User: The target is UPF0235 protein glr3835 from Gloeobacter violaceus, and the binder is an antibody Fv. Which site are we considering?

Target sequence: MRSPLPPMPDPEAFPPGAVSVDAGGITLTVWAQPRASCSEVVGWQQNAFKVRLAAPPVEGKANAECVALIAAFFGVPRRQVSLVQGQQGRHKKIRIEAPADLLLVALQKLS

Starting design: VH: EVQLVQSGAEVKKPGSSVKVSCKASGYDFTASFIHWVRQAPGQGLEWIGEIFPGAGYANYNQKFKDRATLTVDKSTSTAYMELSSLRSEDTAVYYCARDDFQSGYFSIAIIWGQGTLVTVSS VL: DIQMTQSPSSVSASVGDRVTITCKASQGISKYLAWYQQKPGKSPKLLIYATNKLGSGVPSRFSDSGSGTDFTLTISSLQPEDFATYFCQQTYSLPHTFGGGTKVEIK

Folding the sequences together gives this model.
Amino acid sequence: MRSPLPPMPDPEAFPPGAVSVDAGGITLTVWAQPRASCSEVVGWQQNAFKVRLAAPPVEGKANAECVALIAAFFGVPRRQVSLVQGQQGRHKKIRIEAPADLLLVALQKLS
Amino acid sequence: EVQLVQSGAEVKKPGSSVKVSCKASGYDFTASFIHWVRQAPGQGLEWIGEIFPGAGYANYNQKFKDRATLTVDKSTSTAYMELSSLRSEDTAVYYCARDDFQSGYFSIAIIWGQGTLVTVSS
Amino acid sequence: DIQMTQSPSSVSASVGDRVTITCKASQGISKYLAWYQQKPGKSPKLLIYATNKLGSGVPSRFSDSGSGTDFTLTISSLQPEDFATYFCQQTYSLPHTFGGGTKVEIK
């Protein structure tokens, strides 16, 4: 059992369809923009978690960078983050396996 | 071709701070984690933390959380590790290392800097 | 934190010998383990990870085995350049802890 944490963010605080919560973690709708000047989390845009990626959209390089960036953002090992949908597109479903309350608090810190 | 070149050795007094630099070349600095690891004389390796340079997000070994600060300067492709409130037991060689997230998510350090000896003595 | 226990702490061996080094995790880490080689005065070098995935330029005489908590690095026929200290590291959880090291020395 995890220690008590700050009150869990209201699910309606996130854009519709952007965050799906279950017992094992969350699934995040990510909008990835490749060929950017640097890899960074932008924030919420058009009902998605927007990220910029330095890598070109070639042969999974952008996908690997996206997974690494998301793992870094949440402070979790990379093995806990996986691309579950959208390998070929800009809109991706990213699974993060960690206590959901910790993940949602991290998302709430985005303005 | 891929290189991590670290700053030179430092001699410090207890209670002071040190900032070790790690200049990267030959790859996209913003797209790979940089890890920091230290090794006291005659001892094993100890993981200090990691930083993702594109976003500047860092994770720390809890042992160092209150004293270590990992930063980057993207314009010079340089990572920094600052350790404050130095003690004699902080005497060690400090390494930076790059991992490659395309290695199946194993977070392995494929390229290491040459190391920076930090000596803390009064 | 996950503790990594290496044994032996040192081994004396001759060129051509088979050398076996073990690493034990304090809890299950699946296959998230790597081995590094370090020569005196040099930085560590990646050898092998995730059960027989060799680092760049690493000879095939190096192999590893194990999953869960018990892991083994094997050098099938020791060469002069293999006298070094070897470290395991788990990358299953943060912090990514190392074993204490095993020094392989000339007999």

Advisor: The site spans helical target residues from K61 to F73 and from R78 to Q80, the G75 to P77 loop between them, and another loop around S39. Numbering is sequential along each chain, including heavy and light. All structures and outcomes here are computed predictions, not measurements.

User: What comes of heavy F to L at position 33, F to W at position 52 and Q to Y at position 102?

Advisor: This mutant ranks just as poorly as the start, which remains the baseline. Neither has a reliable placement on the target, so there are no contacts to compare.

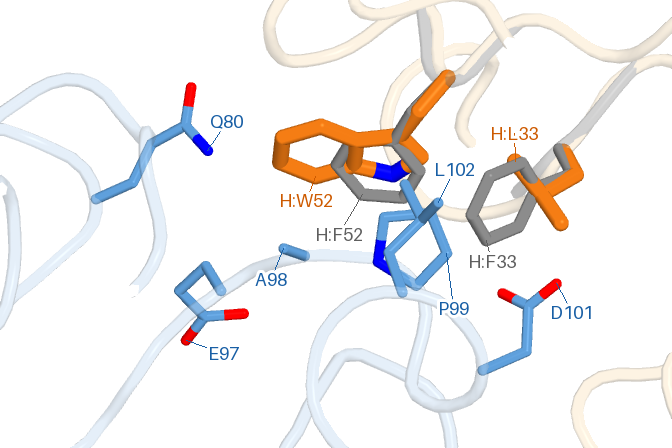
Heavy F to W at position 52 and F to L at position 33, with the old binder overlaid on the new pose, old side chains gray, new ones orange, and target residues including Q80, E97 and P99 blue. Only one of the repeated predictions is pictured each time, with dashes for its possible hydrogen bonds; only those that persist from model to model count as bonds in the text.

User: And light L to H at position 94?

Advisor: It is a far better predicted binder and becomes the baseline. The antibody now has a defined pose, with light H94 in CDR-L3 resting against target V76 and P77. Histidine may fit this loop better than leucine, though there is no dependable earlier pose for comparison.

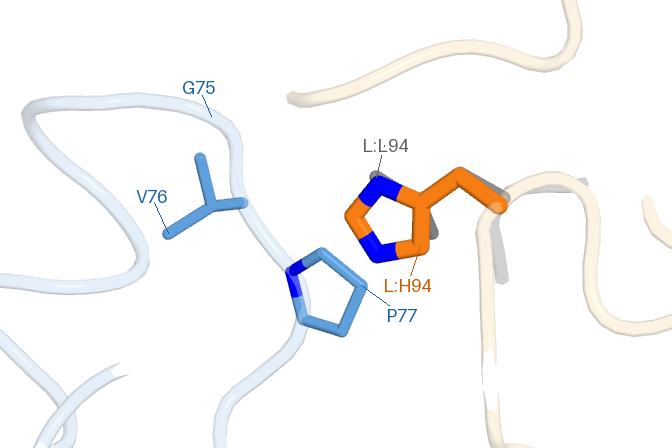
Light L to H at position 94, beside target G75, V76 and P77.

User: What about heavy T to E at position 30, Y to V at position 57 and F to T at position 101?

Advisor: These mutations are predicted to be severely damaging and are dropped. In the baseline, heavy T30 only grazes target A54, but heavy Y57 covers target V41, L69, A72 and F73, and heavy F101 lies on target A64, E65 and A68. The mutant has no reliable pose, perhaps because two aromatic contacts go at once.

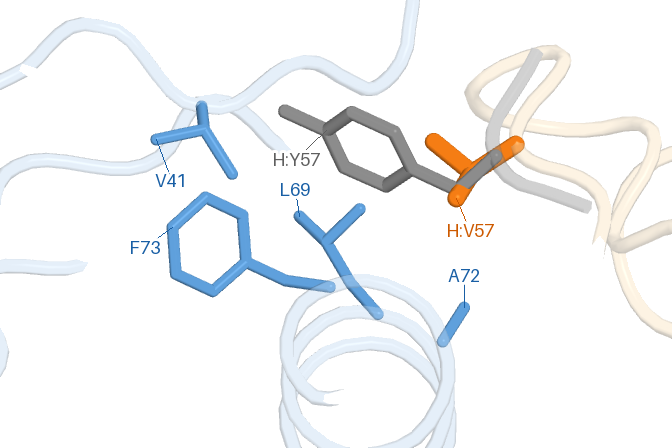
Heavy Y to V at position 57, with target V41, L69, A72 and F73.

User: How about heavy Y to L at position 57, Y to P at position 105 and S to D at position 107?

Advisor: This mutant ranks far better, and all three mutations carry forward. Heavy L57 in CDR-H2 keeps only target A72 and F73. In CDR-H3, P105 gives up the tyrosine's contacts with target V67, R78 and R79. Where heavy S107 brushed target R78, D107 meets P77 and R78 and hydrogen-bonds to the backbone of R78 and R79. Aspartate suits the exposed backbone amides at the start of a helix, which may help, although no mutation is isolated. Heavy N59 and light H94 also gain hydrogen bonds to the target backbone.

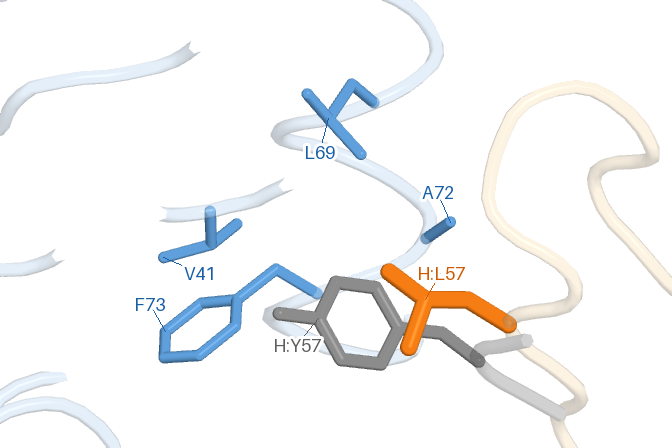
Heavy Y to L at position 57, with target V41, L69, A72 and F73.

User: What of heavy F to I at position 101, heavy I to D at position 110 and light N to G at position 52?

Advisor: Together they are expected to enhance affinity, giving a new baseline. Heavy I101 stays against target E65 and A68 but lacks the phenylalanine's contact with A64. The other two positions make no lasting contact before or after, so the contacts leave the gain unexplained.

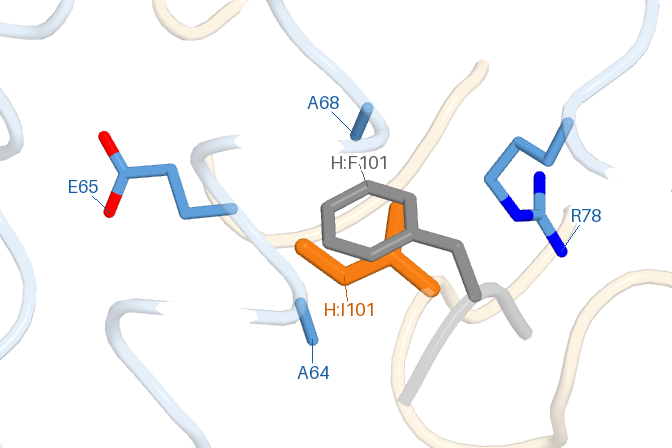
Heavy F to I at position 101, with target A64, E65, A68 and R78.

User: And heavy F to Y at position 106, with light K to N at position 31 and H to F at position 96?

Advisor: The ranking hardly moves, so the baseline stays. Light F96 sits more fully on target P77 than histidine does, either ring at heavy 106 only skims target R78, and light 31 remains out of steady contact.

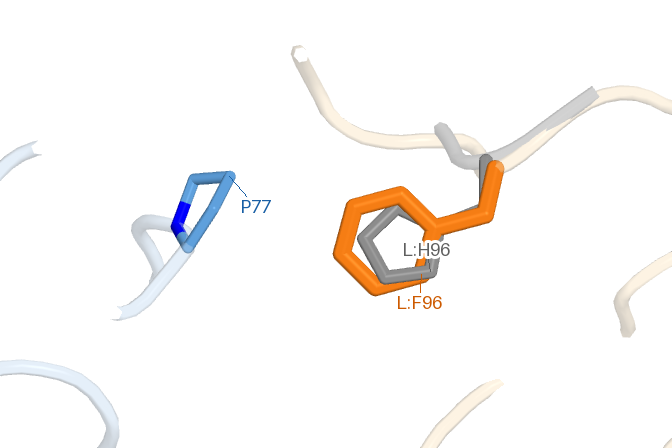
Light H to F at position 96, beside target P77.

User: What about heavy D to W at position 107, with light S to M at position 93 and H to V at position 94?

Advisor: They are predicted to be tolerated, but are not kept. Heavy W107 loses the aspartate's hydrogen bond and salt bridge to target R78. Light V94 retains only target P77, and light 93 stays peripheral. New backbone hydrogen bonds from heavy D100 and F106 to target R78 may compensate.

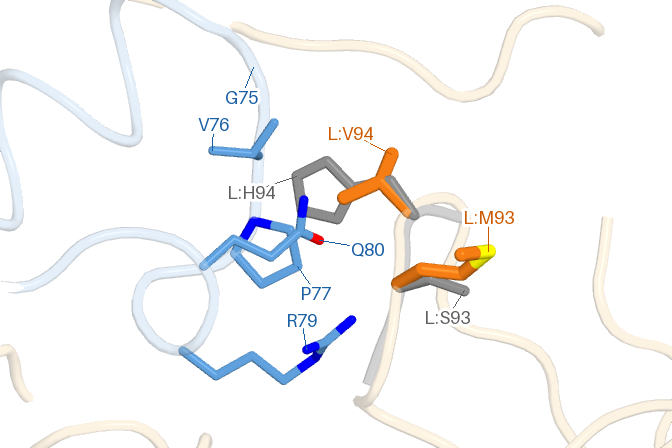
Light H to V at position 94 and S to M at position 93, with target G75, V76, P77, R79 and Q80.

User: What does heavy I to V at position 108 do?

Advisor: Predicted binding is about the same, and the baseline stands. Neither side chain holds a target contact. Nearby, heavy P105 takes over packing against target R78 from heavy D107.

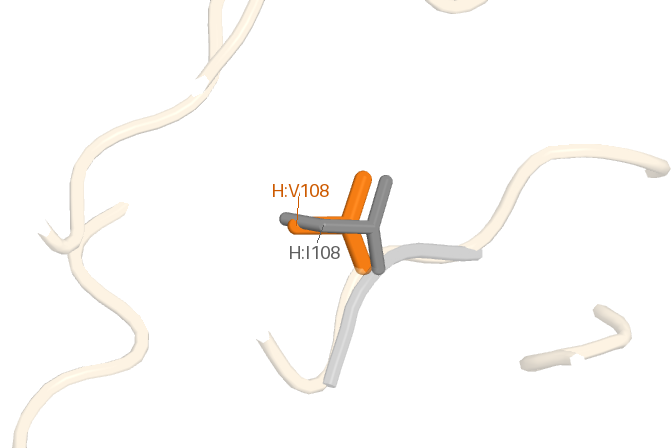
Heavy I to V at position 108, with no target residue near enough to draw.

User: And heavy D to Q at position 100, G to Q at position 104 and D to W at position 107?

Advisor: This mutant ranks about level and is set aside. Heavy W107 loses the aspartate's contacts, while the backbone of heavy Q100 gains a hydrogen bond to target R78. Heavy Q104 bonds to target R78, as the glycine backbone does, and also reaches A64 and V67. Gains and losses plausibly cancel.

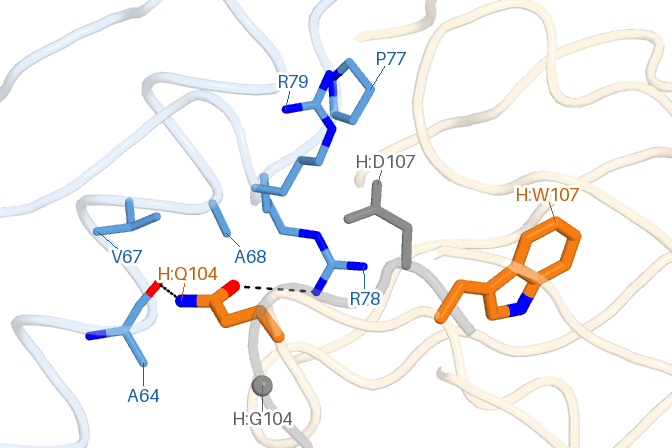
Heavy G to Q at position 104 and D to W at position 107, with target residues including A64, V67 and R78.

User: How does heavy L to V at position 57 fare?

Advisor: It is predicted to be tolerated, with no advantage, so leucine stays. Valine keeps target A72 but loses F73, suggesting that this extra reach is dispensable.

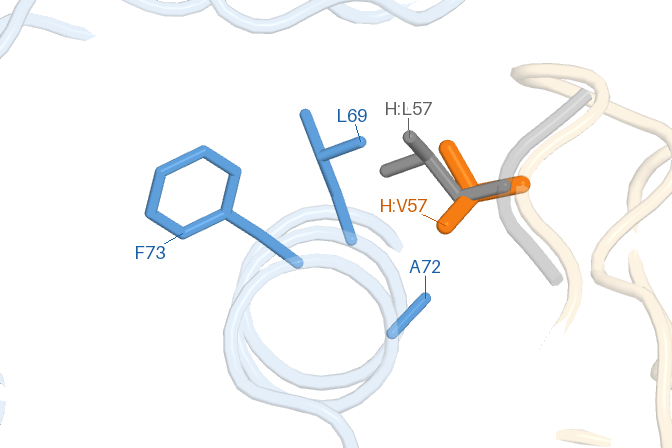
Heavy L to V at position 57, with target L69, A72 and F73.

User: What about heavy F to Q at position 33, I to D at position 101 and P to E at position 105?

Advisor: That is a far poorer predicted binder and is discarded. In the baseline, heavy F33 in CDR-H1 covers target A68 and A72, heavy I101 meets target E65 and A68, and heavy P105 now touches target R79. The mutant cannot be placed reliably. Lost hydrophobic packing and an acid near target E65 are possible causes.

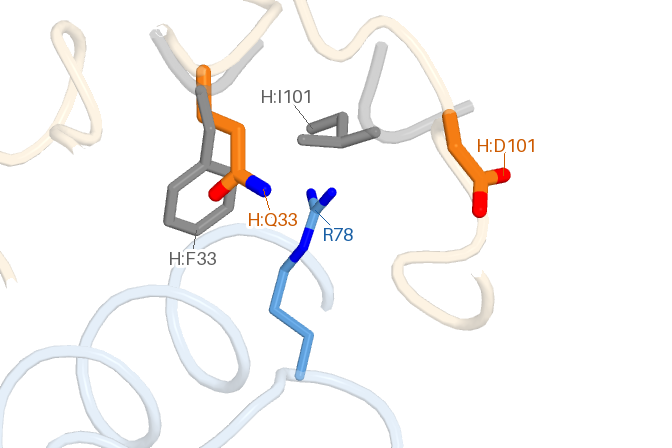
Heavy I to D at position 101 and F to Q at position 33, with target R78 and the old binder overlaid on the new pose.

User: And heavy G to S at position 54, heavy D to E at position 107 and light Y to F at position 32?

Advisor: Little change in affinity is expected, and none is kept. Heavy S54 hydrogen-bonds to target S39 and E65, where glycine only grazes S39. Heavy E107 keeps the bond to the target R78 backbone but loses the salt bridge, perhaps offsetting that gain. Either ring at light 32 lies against target R79.

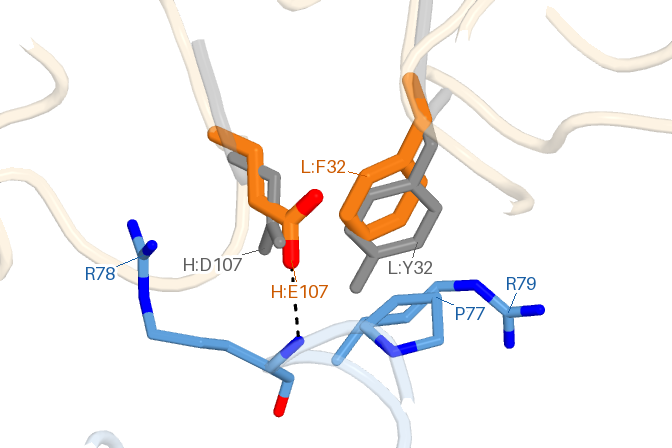
Heavy D to E at position 107 and light Y to F at position 32, with target P77, R78 and R79.

User: What of heavy G to A at position 54, with light Y to F at position 32 and H to F at position 94?

Advisor: It ranks alongside the baseline, which stays. Heavy A54 gains a backbone hydrogen bond with target S39, and light F32 keeps target R79. Light F94 covers target G75 to P77 without histidine's hydrogen bond, and heavy N59 and D107 also lose their bonds to the target backbone.

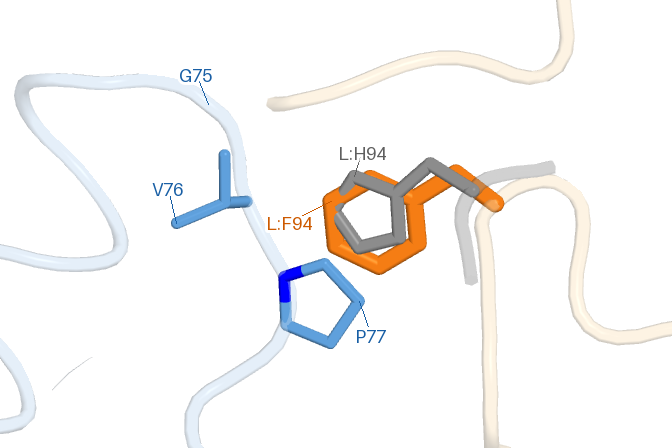
Light H to F at position 94, with target G75, V76 and P77.

User: How about heavy D to I at position 107?

Advisor: It is expected to reduce affinity slightly, so aspartate stays. Isoleucine only brushes target P77 and R78, and its side chain can form neither the salt bridge nor the hydrogen bond. New bonds from heavy S103 and F106 to target R78 may soften the loss.

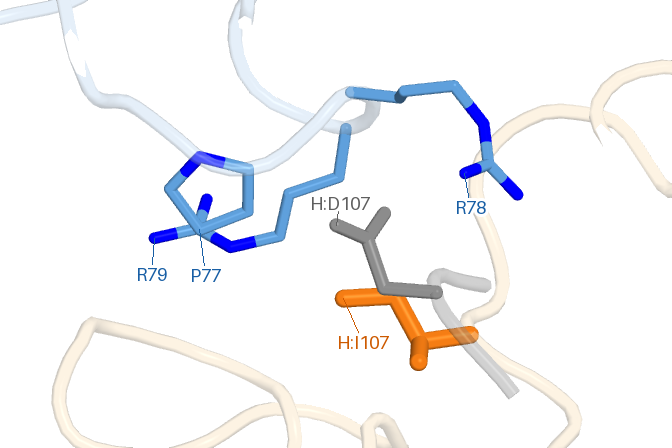
Heavy D to I at position 107, with target P77, R78 and R79.

User: And heavy F to Y at position 33, G to R at position 54 and L to Y at position 57?

Advisor: This mutant ranks worse and is dropped. Heavy Y33 trades target A72 for R78 and a bond to the A68 backbone, heavy R54 forms a salt bridge with target E65, and heavy Y57 regains target V41 and L69. Heavy A55 loses target S39. The added bulk may shift CDR-H2, but the contacts do not clearly explain the decline.

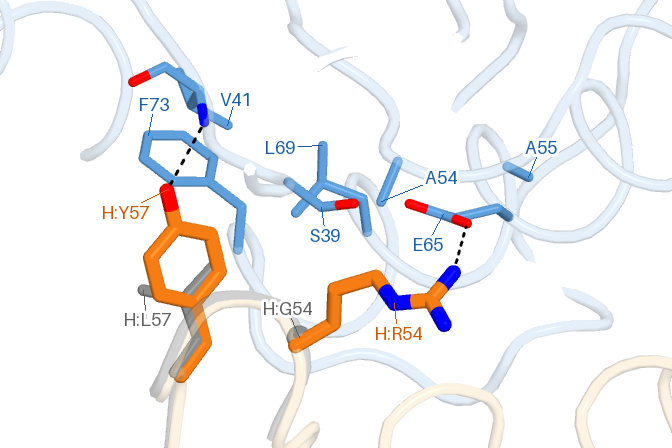
Heavy L to Y at position 57 and G to R at position 54, with target residues including S39, V41, E65 and F73.

User: What about heavy L to Y at position 57, heavy G to D at position 104 and light H to Y at position 94?

Advisor: The combination is predicted to be damaging, so the baseline holds. Heavy Y57 again covers more surface, and heavy D104 keeps the backbone bond to target R78. However, light Y94 lacks the bond to target G75, heavy N59 loses its bond to target A72, and heavy A55 leaves target S39. This too hints at a displaced CDR-H2, without isolating the cause.

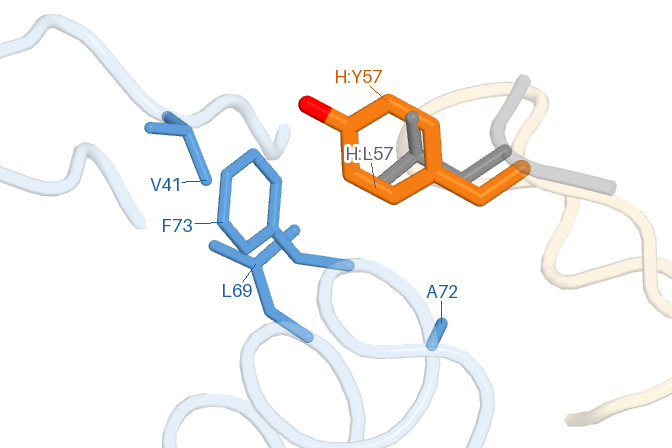
Heavy L to Y at position 57, with target V41, L69, A72 and F73.

User: And light H to F at position 94 alone?

Advisor: It is a comparable predicted binder, and histidine stays. Phenylalanine lies along target G75, V76 and P77 without hydrogen-bonding to G75, while heavy N59 and D107 again lose their bonds to the target backbone. Those bonds appear dispensable in this setting.

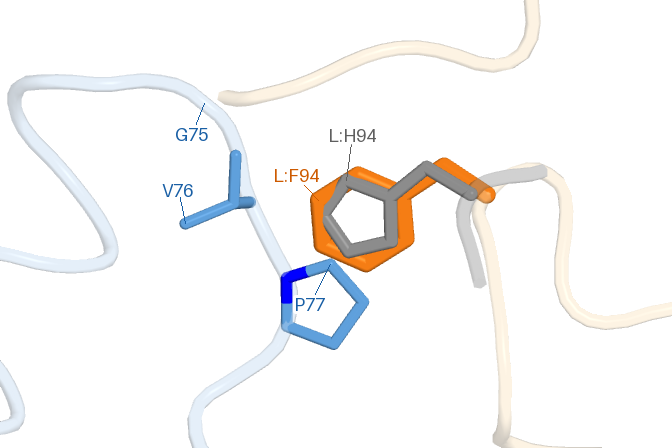
Light H to F at position 94, beside target G75, V76 and P77.

User: Which design ranks best overall?

Advisor: The current baseline, a far better predicted binder than the start, with a confidently modelled interface. It carries heavy L57, I101, P105, D107 and D110, and light G52 and H94.

Its sequence: VH: EVQLVQSGAEVKKPGSSVKVSCKASGYDFTASFIHWVRQAPGQGLEWIGEIFPGAGLANYNQKFKDRATLTVDKSTSTAYMELSSLRSEDTAVYYCARDDIQSGPFDIADIWGQGTLVTVSS VL: DIQMTQSPSSVSASVGDRVTITCKASQGISKYLAWYQQKPGKSPKLLIYATGKLGSGVPSRFSDSGSGTDFTLTISSLQPEDFATYFCQQTYSHPHTFGGGTKVEIK

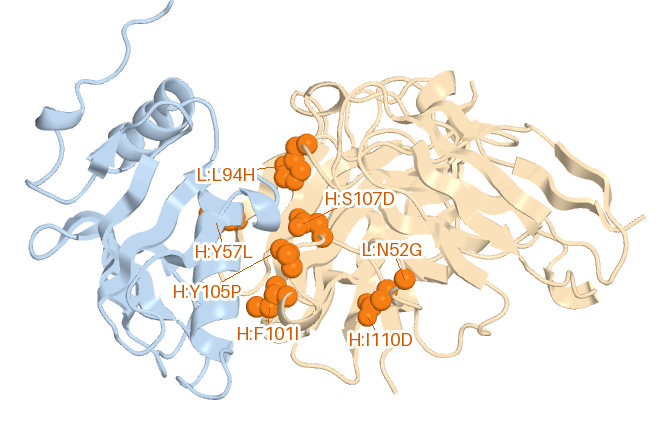
The whole final complex, with the target pale blue, the binder pale orange and side chains that differ from the start as orange spheres.

User: What does this target want from a binder?

Advisor: The predictions favor hydrophobic side chains at heavy 33, 52, 57 and 101, covering the target helix around A68 and A72. Leucine or valine suffices at heavy 57.

Against the target's G75 to P77 loop, they favor histidine over leucine at light 94. Phenylalanine serves about as well as histidine, and valine is tolerated in one combination, so a ring may not be essential.

Target R78 pairs with the acidic heavy D99 and D107 and the backbone of heavy G104, although other CDR-H3 hydrogen bonds seem largely able to replace D107. Target R79 rests against heavy P105 and the aromatic light Y32 and Y92.

The predictions disfavor making several of the hydrophobic positions smaller or polar together, and bulky combinations that restore heavy Y57, even when these add contacts.